# Mutations in an antibody Fv directed at an archaeal leucine-rich repeat protein

Target, a leucine-rich repeat domain-containing protein from an Altiarchaeales archaeon: MKTVSPDDARGLILSGKAPSGLHVEGYLYLHGCTSINSLPEGLHVGGYLYLVGCTSLKSLPEGMHVRGSLYLFKCTSLKRLPYSIHVGGSILCDPELIENLPYEDLPLYMGLKWDNQKTFDKRLEGAL

Starting Fv: VH: EVKLQESGPSLVKPSQTLSLTCSVTGDSISRRGWSWIRQFPGNRLEYMGFVSSSGLTHYNPSLKSRISITRDTSKNQYYLDLNSVTTEDTAVYYCANSPRGYWGQGTTVTVSS VL: DIELTQSPATLSVTPGNSVSISCRASQSLLRSTGKNLLFWYQQKSHESPRLLIKYASTLLSGIPSRFSGSGSGTDFTLSINSVETEDLAVYFCQQYYKLPLTFGGGTKLEIK

The site comprises two largely helical stretches, E104–M110 and Q117–A127, and nearby loop residues including Y83 and the terminal L128. Heavy-chain CDR-H2 faces the first stretch and light-chain CDR-L1 the second. Binder residues carry the prefix H: or L:, target residues have none, and numbering is sequential along each chain.

All structures and outcomes here are computed predictions, not measurements. Each design is built on and compared with the reference, the best design up to that point.

Design 1. Versus the starting reference, H:S52K + L:L37Q is predicted to bind far worse. In the reference, H:S52 hydrogen-bonds to D105 and lies against L108, while L:L37 contacts L128. The mutant has no reliable pose, so its contacts are unknown. Lysine may be too long for the serine's space, and glutamine may be too polar beside L128, but the effects cannot be separated.

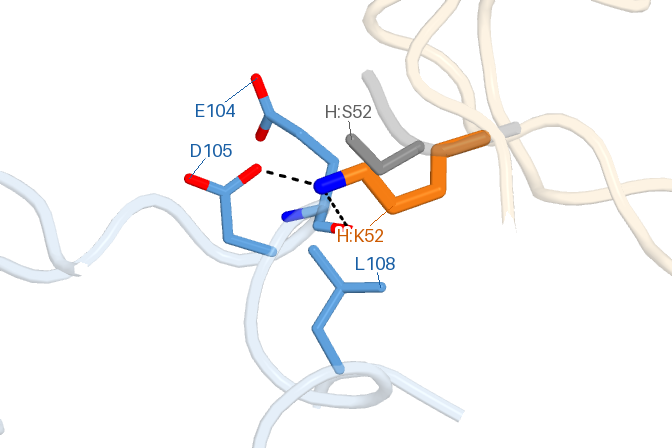
H:S52K near target E104, D105 and L108, with the old side chain in gray, the new one in orange and target residues in blue. In every panel, a dashed line is a polar contact in that particular model; the text counts only contacts that most of the models share.

Design 2. With H:S54D + L:R31Q, binding drops steeply, per the model. H:S54 donates hydrogen bonding to D105 and also bonds to R80, while L:R31 forms a salt bridge with D121 and bonds to the M110 backbone. The mutant cannot be placed with confidence. Plausibly, aspartate repels D105 and neutral glutamine gives up the attraction to D121.

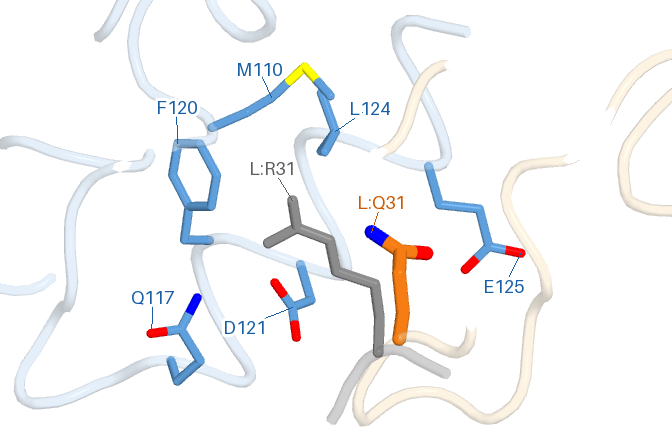
L:R31Q with target M110, Q117, F120, D121, L124 and E125.

Design 3. The binder is altered by H:G33N + L:T33P, and its predicted grip is greatly loosened. H:G33 only grazes E104, whereas L:T33 rests against D121, K122 and E125 and hydrogen-bonds to E125. Again no dependable pose emerges. Proline lacks both the hydroxyl and the backbone NH of threonine, and asparagine adds bulk where there was no side chain; either could be responsible.

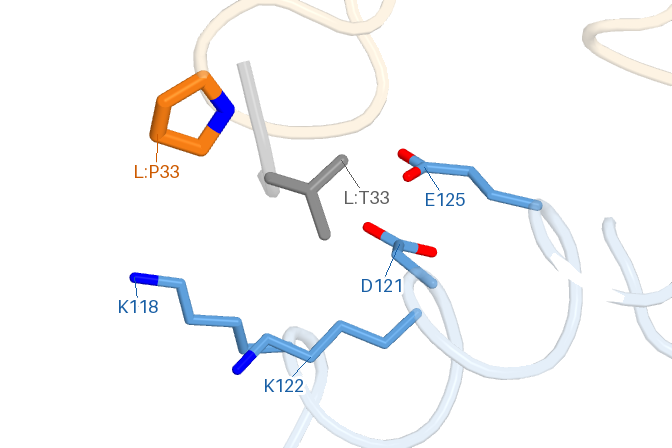
L:T33P, laid onto the reference pose, with target K118, D121, K122 and E125.

Design 4. H:S53I + L:Y55K seems to matter little for predicted binding. Isoleucine gives up the serine's side-chain hydrogen bond to D105, keeps the backbone one, and lies against P102, E104 and D105. L:K55 preserves the tyrosine's bond to the E125 backbone and also reaches L128. Elsewhere, H:F50 loses contact with P107. Gains and losses may cancel, and the reference stands.

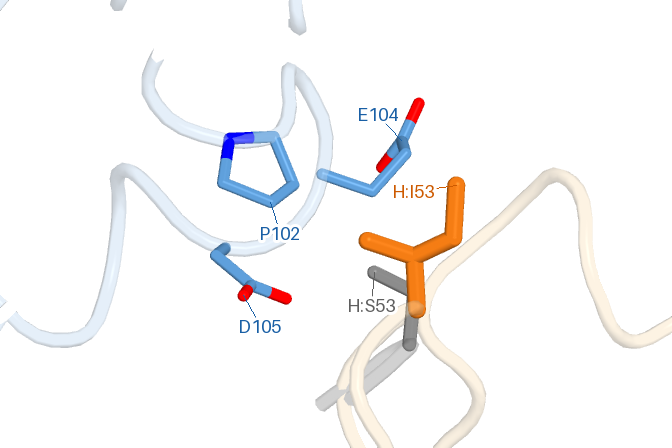
H:S53I with target P102, E104 and D105.

Design 5. Versus the reference, L:Y96R is predicted to bind worse. The tyrosine spans the nonpolar P107, M110 and L128, but arginine retains only L128, adding a bond to its backbone. H:P99 gains contact with A127, while hydrogen bonds from H:S53 to D105, H:R100 to A127 and L:K54 to L128 disappear. A flexible, charged side chain appears to cover this patch less well than a ring.

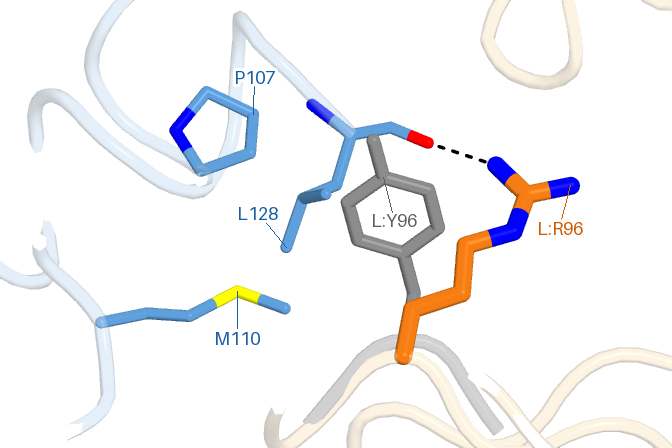
L:Y96R with target P107, M110 and L128.

Design 6. On introducing H:L56G, modelled binding rises. The leucine contacts L108, whereas glycine only brushes Y83 and L108. H:S54 gains a backbone-mediated hydrogen bond with Y83, although contacts of H:H58 with Y83 and L:Y55 with E125 are lost. Removing the side chain may let CDR-H2 settle against Y83. This design becomes the reference.

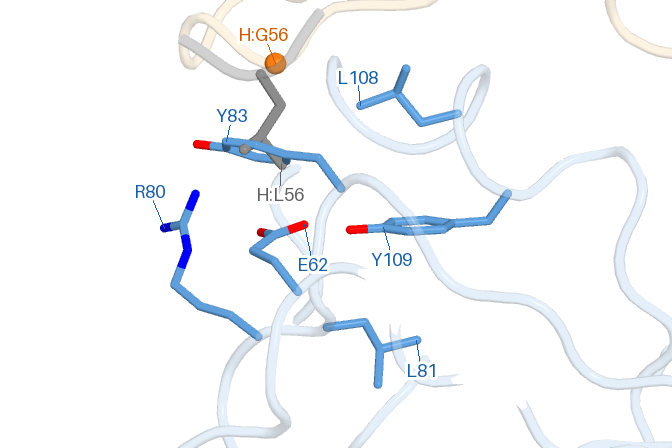
H:L56G with target E62, R80, L81, Y83, L108 and Y109.

Design 7. The mutation H:R31K leaves the predicted grip about as it was. Both arginine and lysine sit at the edge of the CDR-H1 interface, in marginal contact with E104. Keeping the charge at so peripheral a position would be expected to change little. The mutation is not retained.

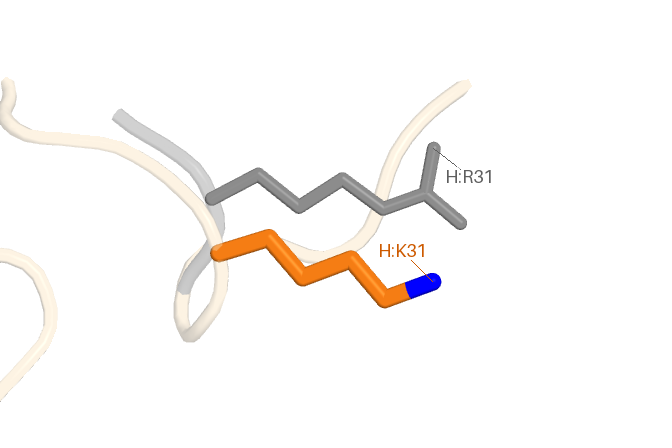
H:R31K, with no target residue close enough to be drawn.

Design 8. H:P99S + L:Y97W seems to help binding in the model. In CDR-H3, serine contacts L128 just as proline does, and in CDR-L3, tryptophan stays as marginal to M110 as tyrosine. The contacts therefore do not explain the gain, and neither mutation can be credited alone. Both enter the reference.

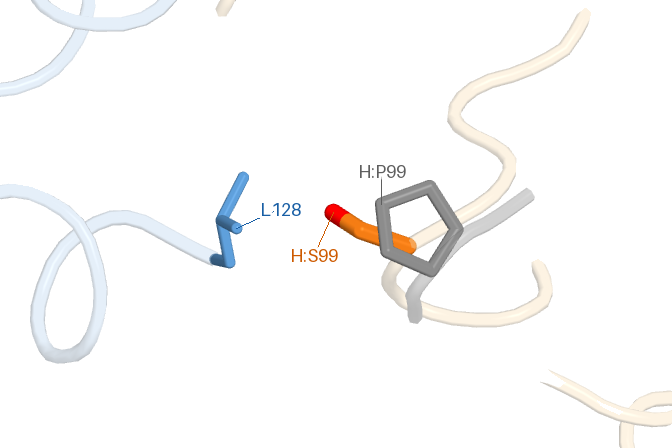
H:P99S with target L128.

Design 9. Versus the reference, L:L37M + L:L99F is predicted to bind better. L:L37 by now only grazes L128, and methionine lightly touches both L124 and L128. Phenylalanine keeps the leucine's contacts with L108 and M110 and extends to P107, which L:Y96 relinquishes. L:R31 also comes to rest against M110. The larger ring may cover the hydrophobic patch more fully, though its contribution is not isolated. Both mutations are carried forward.

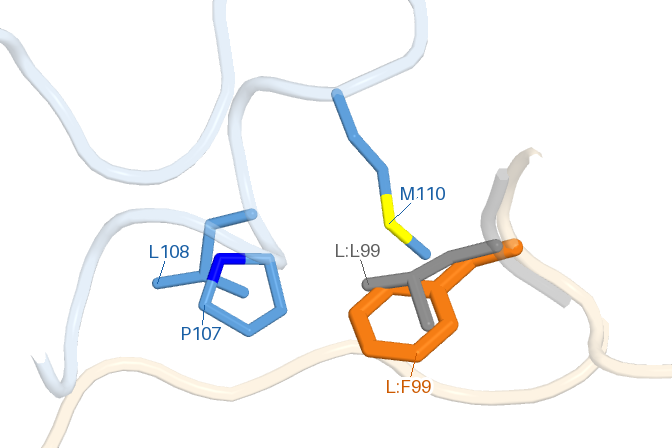
L:L99F with target P107, L108 and M110.

Design 10. With H:S30T, binding holds steady, per the model. Neither serine nor threonine makes lasting contact with the target from this CDR-H1 position, so the added methyl group presumably has nothing to engage. The reference is unchanged.

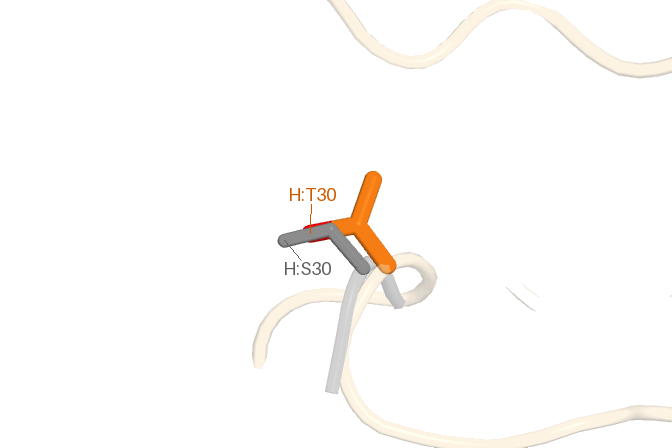
H:S30T, with no target residue near enough to show.

Design 11. The binder is altered by H:G56N + L:R31M, which sharply loosens its computed grip. H:N56 lies against Y83 and hydrogen-bonds to it, but the H:S54 backbone bond to Y83 is lost. L:M31 touches D121 and E125, without the arginine's salt bridge to D121 or its contacts with M110 and L124. L:K98 gains contact with M110. Placing an uncharged methionine between acidic residues is a likely cost, although H:N56 may contribute.

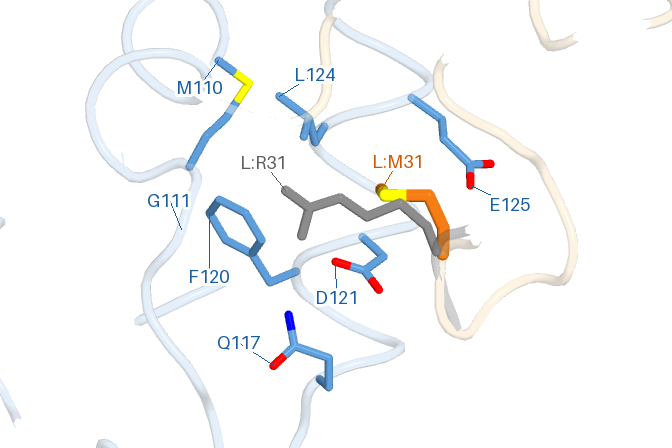
L:R31M with target M110, G111, Q117, F120, D121, L124 and E125.

Design 12. H:S30P + H:G55F appears to make little difference to predicted binding. H:P30, like the serine, has no steady target contact, and H:F55 skims Y83 no more than glycine does. The bond from L:K54 to the L128 backbone is lost without evident cost. The added ring seems to find no useful surface, and neither mutation is kept.

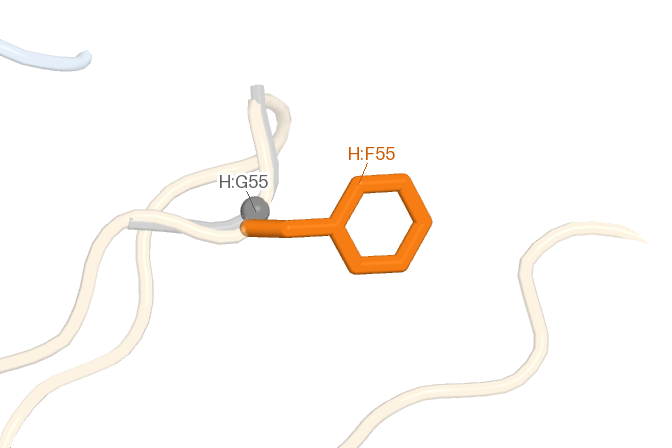
H:G55F, with no target residue within drawing range.

Design 13. Versus the reference, H:R31K + H:S53G is predicted to bind better. H:K31 just reaches E104, where the arginine now makes no steady contact. H:S53 merely rests against E104, whereas glycine forms a backbone-to-backbone hydrogen bond with it. H:S54 also gains a bond to E104, while L:K54 loses its bond to L128. Because H:R31K alone was neutral on an earlier reference, glycine is the likelier cause, perhaps by letting the loop adjust to E104. Both mutations join the reference.

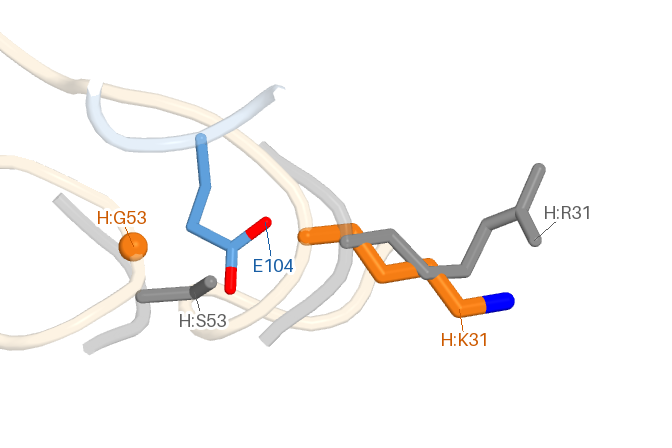
H:S53G and H:R31K with target E104.

Design 14. With H:S52R, modelled binding falls steeply. Arginine replaces the serine's hydrogen bond to D105 with a salt bridge and contacts Y83, E104 and L108. However, H:G53 loses its backbone bond to E104, and H:S54 loses its hold on Y83. The long side chain probably displaces CDR-H2, at a cost the charge pair cannot repay. This fits the result with lysine in design 1.

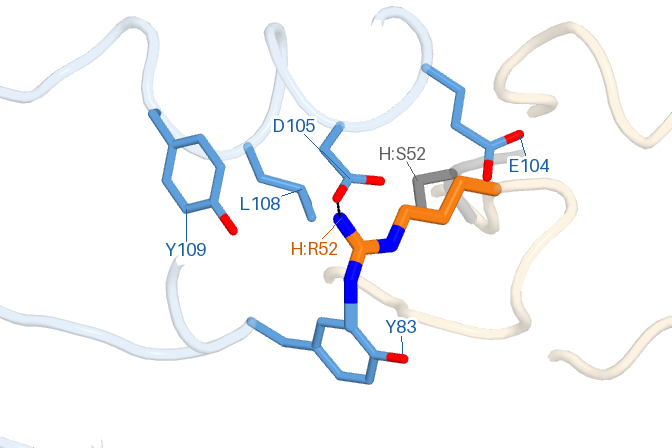
H:S52R with target Y83, E104, D105, L108 and Y109.

Design 15. The mutations H:S99Y + L:R31N greatly weaken the predicted grip. H:Y99 contacts L128 as serine does. L:N31 touches D121 and bonds to E125, but forfeits the salt bridge and the reach to M110 and L124. L:S32 gains a bond to the Q117 backbone, while H:G53 loses its bond to E104, L:Y55 its bond to E125, and H:R100 its packing against L128. Loss of the arginine is again a plausible cause, though tyrosine's bulk may add to it.

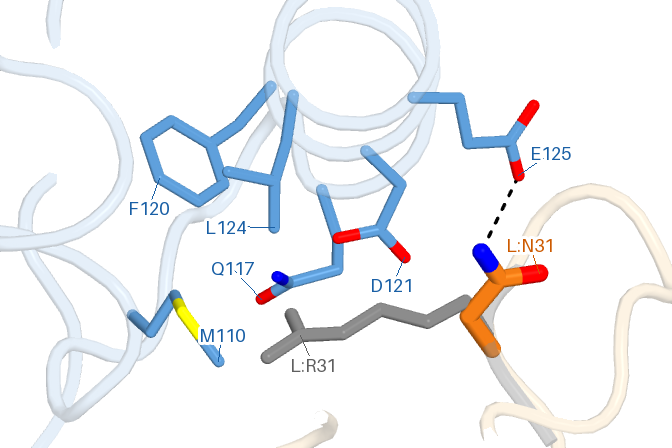
L:R31N with target M110, Q117, F120, D121, L124 and E125.

The best design overall is design 13, which carries H:R31K + H:S53G + H:L56G + H:P99S + L:L37M + L:Y97W + L:L99F. It has a confidently modelled interface and is predicted to bind far better than the starting Fv.

Final Fv: VH: EVKLQESGPSLVKPSQTLSLTCSVTGDSISKRGWSWIRQFPGNRLEYMGFVSGSGGTHYNPSLKSRISITRDTSKNQYYLDLNSVTTEDTAVYYCANSSRGYWGQGTTVTVSS VL: DIELTQSPATLSVTPGNSVSISCRASQSLLRSTGKNMLFWYQQKSHESPRLLIKYASTLLSGIPSRFSGSGSGTDFTLSINSVETEDLAVYFCQQYWKFPLTFGGGTKLEIK

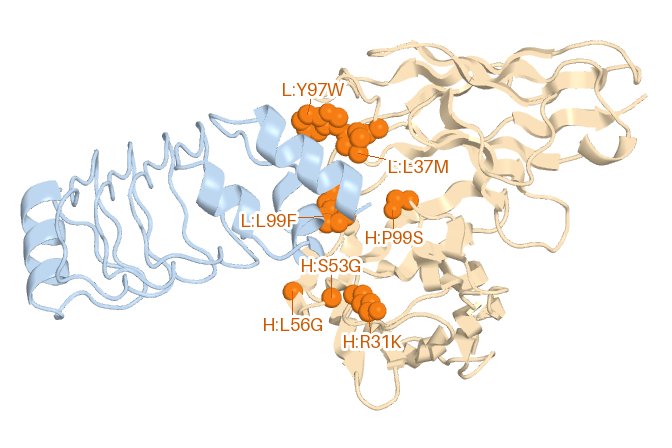
The final complex, with the target in pale blue, the binder in pale orange and side chains that differ from the start as orange spheres.

Against E104, D105 and Y83, the predictions favor a compact CDR-H2, with hydrogen-bonding serines at H:52 and H:54 and glycines at H:53 and H:56. Long basic side chains at H:52 are disfavored despite the neighboring acids.

Over P107, L108 and M110, they favor the aromatic rings of H:F50, L:Y96 and L:F99, and disfavor arginine at L:96. L:Y96, H:S99 and H:R100 together surround L128.

At D121 and E125, they favor keeping L:R31, which combines charge with length, alongside the small hydroxyl-bearing L:S32 and L:T33. Every replacement of L:R31 accompanies a large predicted loss, although none is tested alone. Aspartate at H:54 and proline at L:33 also warrant caution, on evidence from paired mutations only. The substitutions tested at the peripheral H:30, H:31 and H:55 appear to offer little.